# Editing a minibinder against a Flavobacterium DUF4625 protein

Our target is a DUF4625 domain-containing protein from Flavobacterium, possibly just one domain of the full protein. The site is a surface of strands and loops, where acidic side chains lie among aromatic and aliphatic ones.

Here is the target: MKKIVLFLAVAVFAGCSSSDDAAKVELYLTSDGAQRPFFAETTQDVNADGENAILVYADRTGEQLNFDVVVGATGDNVVEHVEFIPNVSEGTVYQINDVFYSNVSVNSDTRLKGVFSGNLSDGTVEKYIECTFDVKKNASN

And here is our starting binder, a helical protein of 73 residues: MTRKERAERRRAFRRLAFYFRRHYGLEPVSPEELRAMAELAAERYSLEELRQLYPFPGAGIEALRELRAAVLQ

In silico complex, binder last:
Amino acid sequence: MKKIVLFLAVAVFAGCSSSDDAAKVELYLTSDGAQRPFFAETTQDVNADGENAILVYADRTGEQLNFDVVVGATGDNVVEHVEFIPNVSEGTVYQINDVFYSNVSVNSDTRLKGVFSGNLSDGTVEKYIECTFDVKKNASN
Amino acid sequence: MTRKERAERRRAFRRLAFYFRRHYGLEPVSPEELRAMAELAAERYSLEELRQLYPFPGAGIEALRELRAAVLQ
């Protein structure tokens, strides 16, 4: 079955609009059994370990996700510093505390693509998450 | 303040600035301005103070404007 991401552009009940309303979703997060899209932007800067990295900031209303990947890094175990905030008003931060799986398939001048999954922890509670991302690298943001 | 604590505050500020720009229509700032704002925010705000800006977006918007004004001087 073809990707449904574009179905909206042709089946949307506001069909007189251009198909640009079917803008490609660049990041999906699954937590608590619910997959949902996040808007994501990137910037390049020094990460928490002093490495030159692509910093990814993603959100939707009330939730945030951020992580980084060293410029050019690909393969397993290269997504770092994952932080998930499921309620920005409450402010609890879930972060890597144990075994965590990732893979980056593309890390070019213009594109960062990969996946990660595992348990994040706030120190007492664990949340299992899965993420897929295929984001543009932005120089202007 | 340790190097690790400062980095955590800079990260917290950057995600707050990203969220506020997206959800409250603030003008984008250059990467250089954002970096300078994050450095200043890490000196001025604890992690808890940054968190407390989310429930009252008026206060968060004011904080972002003040930080930008300070780095543009």

Every structure and binding effect we discuss is computed, and none is measured. Each variant edits the parent sequence, meaning the best binder so far, and is compared with it.

## 1. R11N/R14M/Y19F/P55Y

R11N/R14M/Y19F/P55Y in the binder is predicted to weaken binding greatly. In the parent's first helix, R11 and R14 form salt bridges with target E83 and D45, and Y19 hydrogen-bonds to the backbone of target G62. Loop residue P55 rests on target S89. The edits remove both charges and the tyrosine hydroxyl, but the variant has no reliable pose to show which loss matters.

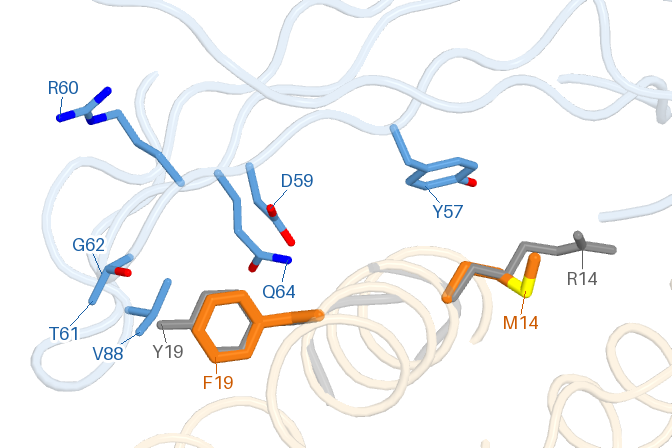
Y19F and R14M, laid onto the parent's pose, appear with target Y57, D59 and G62, with old side chains gray, new ones orange and target residues blue. Each close-up shows one of several predicted models, with close polar atoms joined by dashes; only those that persist from model to model count as bonds in the text.

## 2. R11N/F18V/R51H/Y54V

With R11N/F18V/R51H/Y54V, the binder is predicted to hold the target far less firmly. Binder F18, in helix 1, lies across target F39, E41, Y57, A58 and D59; valine reaches only Y57. In helix 3, V54 cannot make tyrosine's hydrogen bond to target Q64, and H51 lets go of the target. N11 also loses the salt bridge to target E83. The shorter side chains probably cover too little surface.

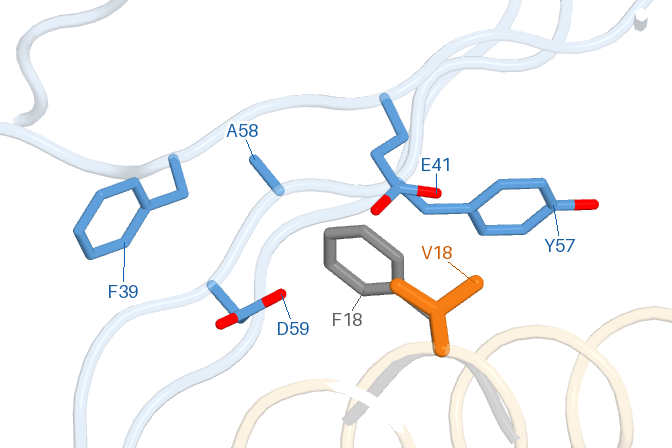
F18V is shown with target F39, E41, Y57 and D59.

## 3. F18Q/P31R/R51N/Y54I

The change is F18Q/P31R/R51N/Y54I, and the predicted hold is much looser. Binder Q18 finds hydrogen bonds to target D59 and the Y57 backbone, while R31, in helix 2, reaches target N138. But N51 loses contact, I54 loses target Q64, and the pose shifts, parting binder R14 and R35 from target D45. The new bonds apparently do not compensate.

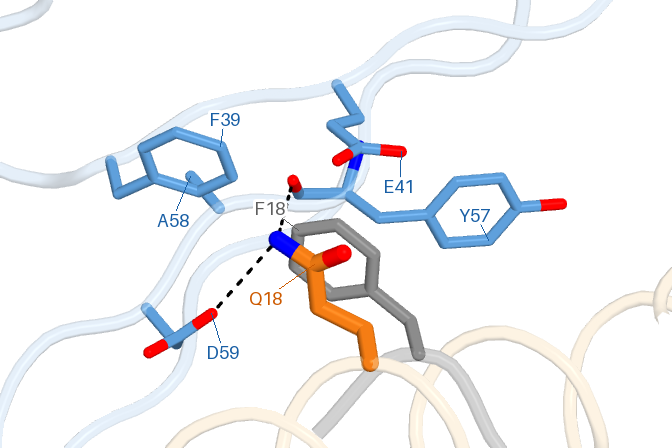
F18Q is shown with target F39, Y57 and D59.

## 4. R3V/Y19L

R3V/Y19L in the binder is expected to weaken binding sharply. Binder Y19 fits against target D59, G62, Q64 and V88. Leucine keeps only V88, has no hydroxyl for the G62 backbone, and the binder shifts. Position 3 hardly meets the target before or after, so losing the tyrosine is the likelier cause.

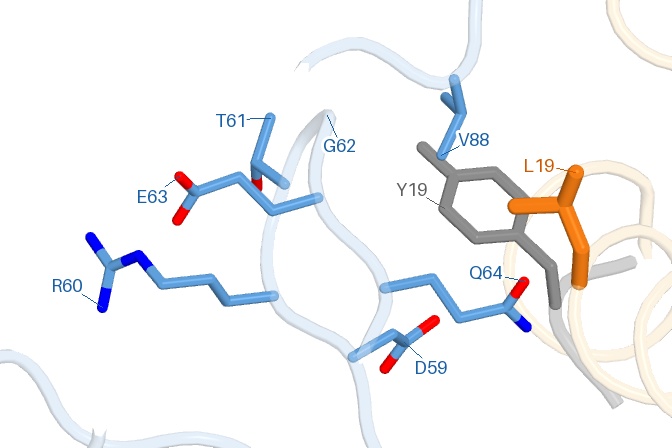
Y19L is shown with target D59, G62, Q64 and V88.

## 5. L16E/R51K

With L16E/R51K, the modelled binder holds the target far less firmly. In the parent, L16 only grazes target Q64, while R51 hydrogen-bonds to the backbone of target S89 and lies against G91. Lysine may not reproduce that arrangement, and glutamate may disturb the binder's own packing. Without a trustworthy pose, both remain guesses.

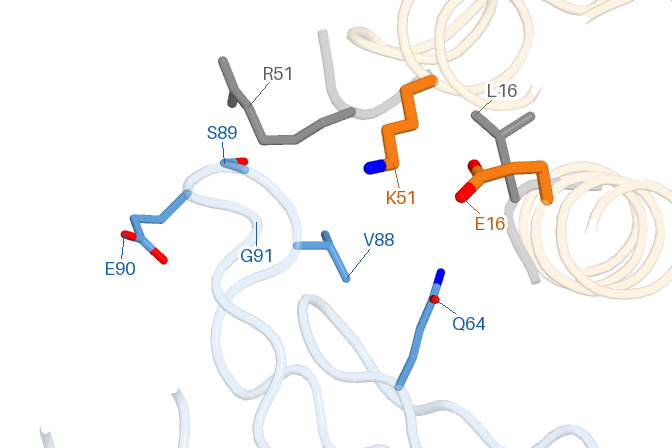
R51K and L16E are shown with target Q64, S89 and G91.

## 6. R14I/P31R

Now take R14I/P31R: the predicted hold is much tighter. Binder I14 gives up the salt bridge to target D45 but still packs against Y57, a natural partner for a hydrophobic side chain. Where proline made no lasting contact, R31 pairs with target E41 and hydrogen-bonds to the T42 backbone. Binder R11 also moves from target E83 to V46 and L55, and binder F18 trades target F39 for T43.

We cannot divide the credit, and P31R fares differently alongside the edits of variant 3. We carry both edits forward as the new parent sequence.

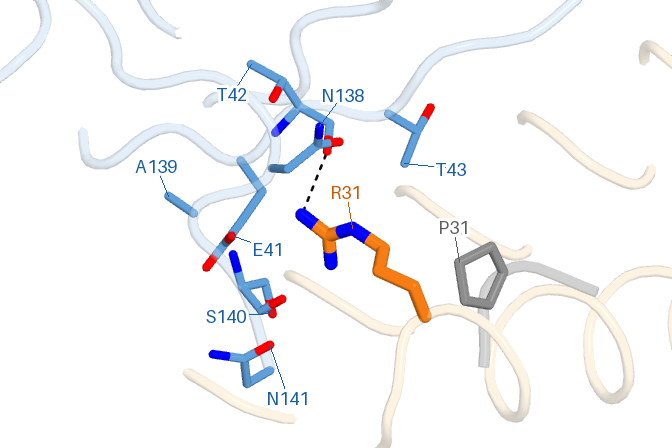
P31R is shown with target E41, T42 and T43.

## 7. Y19V/R22D

Y19V/R22D in the binder is predicted to weaken binding severely, and no dependable pose emerges. The parent's R22, in helix 1, forms salt bridges with target E41 and D59, so aspartate there would probably be repelled. Valine, meanwhile, lacks the reach and hydroxyl that binder Y19 uses to bond to target G62.

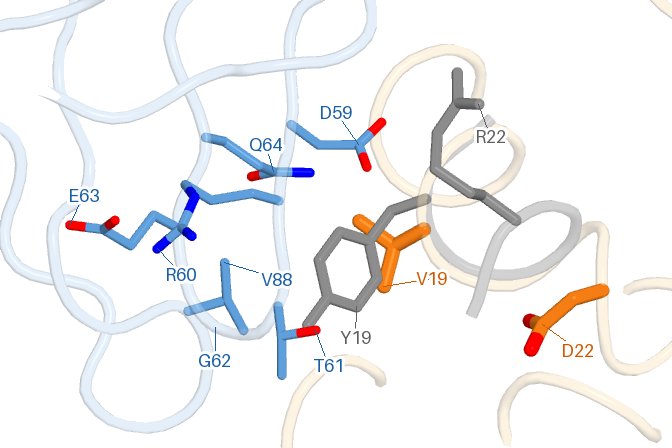
Y19V and R22D, laid onto the parent's pose, appear with target D59, G62, Q64 and V88.

## 8. I14R/R21V/H23N/A69E

With I14R/R21V/H23N/A69E, the binder is expected to hold the target much less firmly. In helix 1, V21 loses arginine's salt bridge to target E41. N23 keeps a hydrogen bond to target D59 and adds bonding to T61, but loses histidine's packing on R60 and T61. The restored R14 touches target Y57 without regaining D45, and E69, in helix 4, stays clear. Lost charge pairing and packing may both contribute.

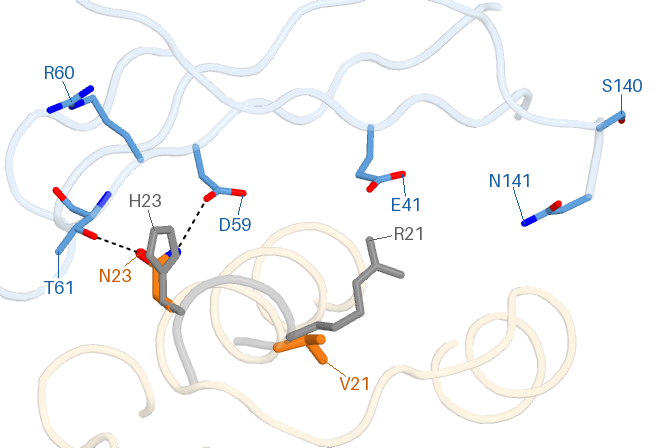
H23N and R21V are shown with target E41, D59, R60 and T61.

## 9. F18Q/R22W/P28T/Y54W

Here the change is F18Q/R22W/P28T/Y54W, and the computed hold is far looser, with the binder's placement uncertain. The edits remove the ring lying on target E41, T43 and Y57, the charge facing target E41 and D59, and the tyrosine bonded to target Q64. Any of these could matter. Loop residue P28 only brushes target N141 in the parent.

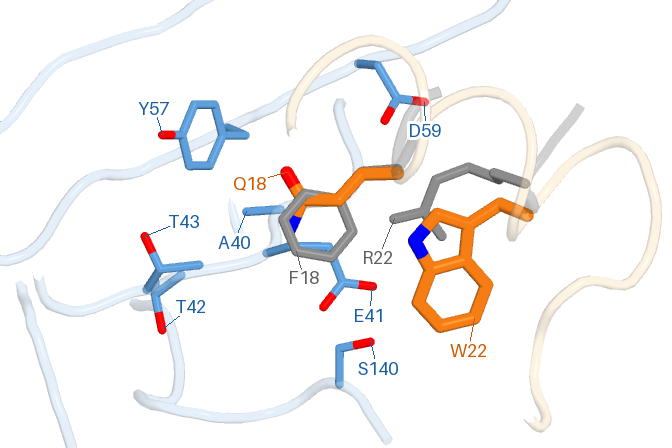
R22W and F18Q, laid onto the parent's pose, appear with target E41, T43, Y57 and D59.

## 10. H23R/P28E

H23R/P28E in the binder is predicted to weaken binding substantially. Binder H23 hydrogen-bonds to target D59 while resting against R60 and T61. Arginine might suit D59, but it is longer and brings positive charge near R60. E28 adds an acid near an acidic surface. With no credible pose, we cannot separate these possibilities.

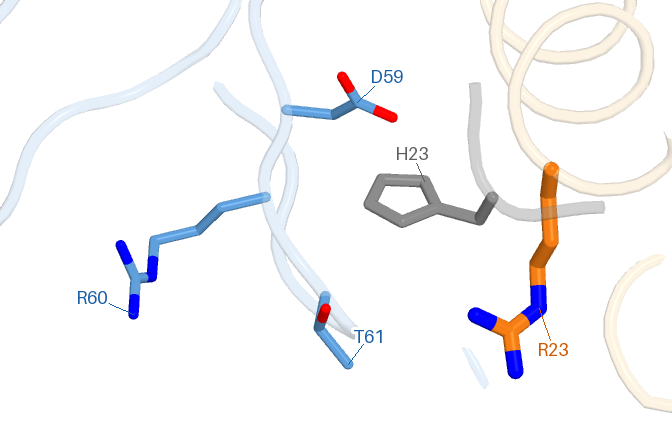
H23R is shown with target D59, R60 and T61.

## 11. I14M/F18K

With I14M/F18K, the binder is predicted to grip the target far less firmly. Both new side chains still touch target Y57, and K18 even gains a salt bridge to target E41. However, position 18 loses target T43, and binder R11 loses its bond to the target's V46 backbone. A flexible, charged chain may be a poor substitute for a broad ring.

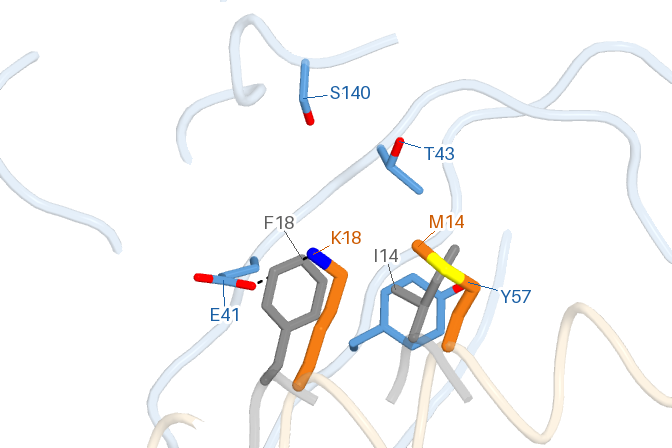
F18K and I14M are shown with target E41, T43 and Y57.

## 12. F18A/P28I

Consider F18A/P28I: the predicted hold is much looser. Binder A18 scarcely reaches target E41 and leaves T43 and Y57 altogether. The pose shifts, and binder R15 loses its backbone hydrogen bond to target Q64. Since position 28 has little contact to lose, the missing ring is the more plausible explanation.

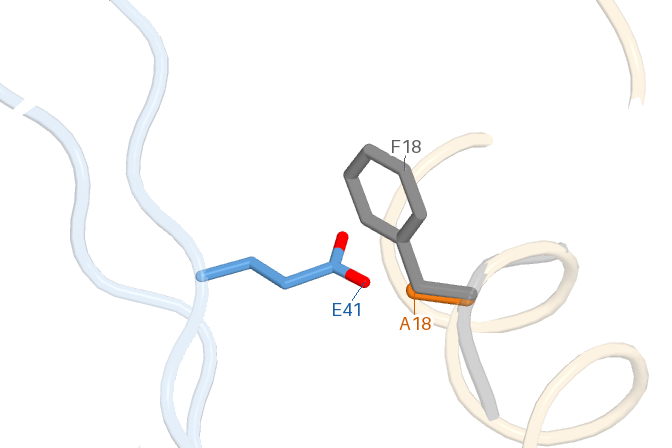
F18A is shown with target E41, with the old binder laid onto the new pose.

## 13. R21E/R31A/Y54R/P55A

R21E/R31A/Y54R/P55A in the binder is expected to weaken binding greatly. In the parent, R21 and R31 both pair with target E41; one now becomes an acid and the other loses its charge. The other edits replace side chains packed on target Q64, V88 and S89. Both patches probably suffer, though no reliable pose confirms it.

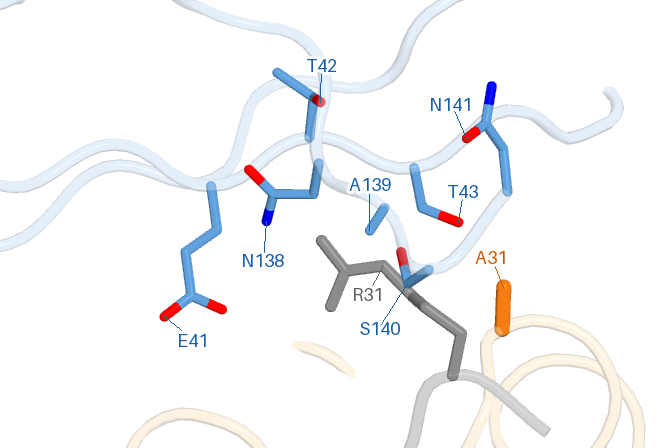
R31A is shown with target E41, T42 and T43.

## 14. R11Y/R31S

With R11Y/R31S, the modelled binder holds the target far less firmly and has no well-defined position. The parent's R11 lies on target L55 and bonds to the V46 backbone, and a rigid ring may fit poorly there. Serine at binder position 31 is short and neutral, so it cannot keep the salt bridge to target E41.

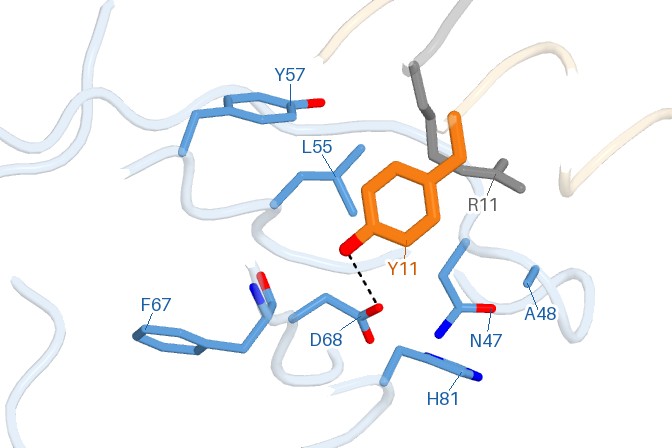
R11Y is shown with target N47, A48, L55 and Y57.

## 15. K4E/R11H/Y19R/R22I

The edits are K4E/R11H/Y19R/R22I, and the predicted hold is far looser. All lie in helix 1, where K4 only skims target A48 and R11 rests on target L55. Losing Y19's fit against target Q64 and V88, along with R22's pairing with target E41 and D59, seems the greater cost. The pose is too uncertain to tell.

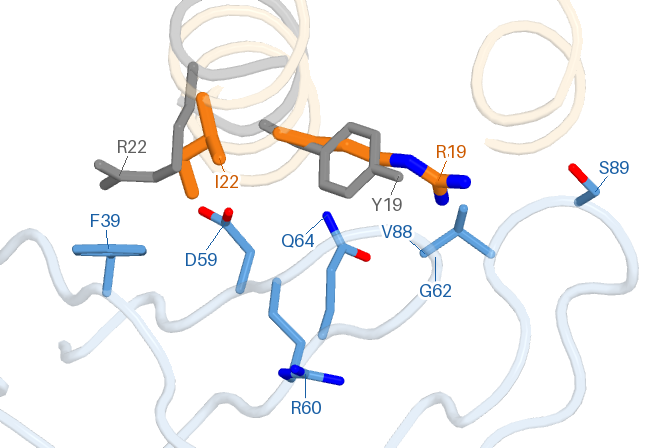
Y19R and R22I, laid onto the parent's pose, appear with target F39, D59, Q64 and V88.

## 16. E8L/R11Q/R15G/A70E

E8L/R11Q/R15G/A70E in the binder is predicted to strengthen binding. L8 packs on target A48, where glutamate had no lasting contact, and binder K4 settles there too. Q11 keeps target L55 but loses the V46 bond. G15 gives up target Y57 and the salt bridge to E83, yet retains the backbone hydrogen bond to Q64. E70 stays off the interface.

New hydrophobic packing and less bulk may seat helix 1 better, although no edit is tested alone. All four pass into the parent sequence.

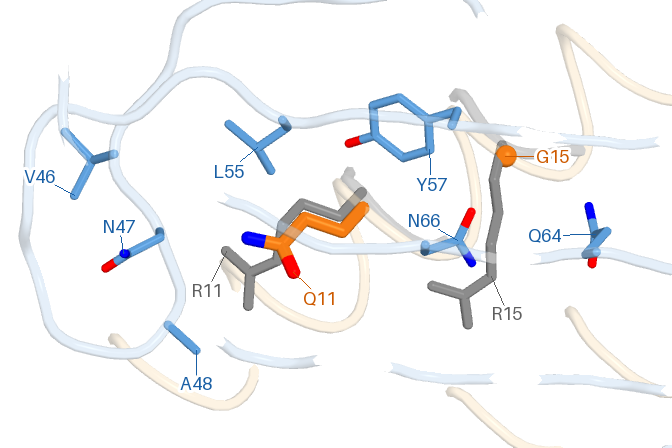
R11Q and R15G are shown with target V46, L55, Y57 and Q64.

## 17. G15A/Y19Q

With G15A/Y19Q, the binder is predicted to hold the target less firmly. A15 packs against target Y57 and Q64, in place of glycine's backbone bond. Q19 hydrogen-bonds to target Q64 and the E63 backbone, but loses tyrosine's packing and its bond to target G62. Binder Y54 also loses target Q64. The new polar contacts seem not to replace what the tyrosines provide.

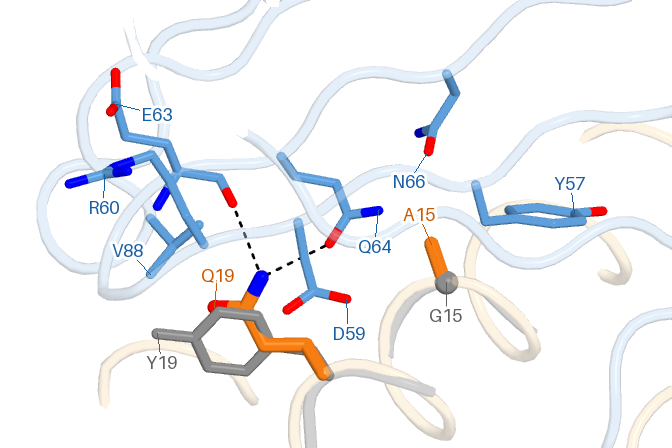
Y19Q and G15A are shown with target Y57, E63, Q64 and V88.

## 18. L8V/L16F/F18S/L34M

The change is L8V/L16F/F18S/L34M, and the expected hold is much looser. S18 only grazes the target surface that phenylalanine covers, and V8 slips back from target A48. F16, like leucine, merely brushes target Q64, while M34 in helix 2 makes no lasting contact. Binder K4 gains a salt bridge to target D49, but the lost packing probably outweighs it.

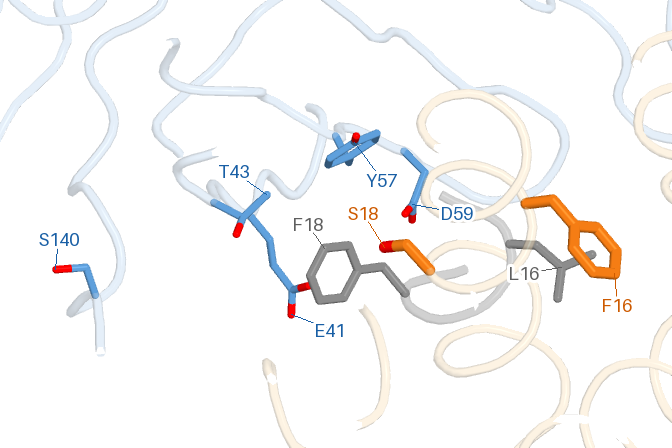
F18S and L16F are shown with target E41, T43, Y57 and D59.

## What this target wants from a binder

The best design is variant 16, which carries E8L/R11Q/R14I/R15G/P31R/A70E. It is predicted to bind far better than the starting binder, with a confidently modelled interface.

Its sequence is: MTRKERALRRQAFIGLAFYFRRHYGLEPVSREELRAMAELAAERYSLEELRQLYPFPGAGIEALRELRAEVLQ

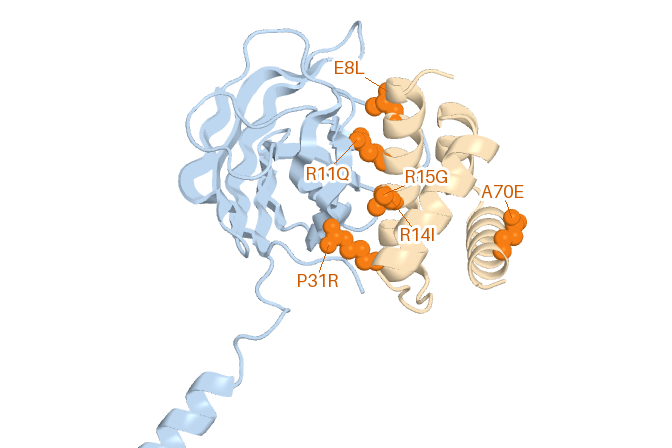
The whole final complex shows the target in pale blue, the binder in pale orange and side chains that differ from the start as orange spheres.

The predictions favor an interface carried mainly by helix 1, with aromatic side chains at its center. Binder F18 covers target E41, T43 and Y57, while Y19 packs on target D59, Q64 and V88 and bonds to the G62 backbone. From helix 3, Y54 also meets target Q64 and V88, and the adjacent P55 rests on target S89. Every variant replacing one of these rings fares worse, though always with other edits present.

Around that center, the predictions favor positive charge facing the target's acids: binder R21 and R22 at E41, R22 at D59, and R10 at D45. Binder H23 adds a hydrogen bond to target D59. R31 arrives with a large predicted gain, but it is not among the final design's steady contacts, so its lasting role is uncertain.

Earlier in helix 1, the favored combination is uncharged: L8 on target A48, Q11 on L55, I14 on Y57, and G15 with its backbone bonded to Q64. So some salt bridges are dispensable. What the predictions advise against is putting acids opposite target E41 and D59, shrinking the central rings, or trading their packing for an extra polar contact.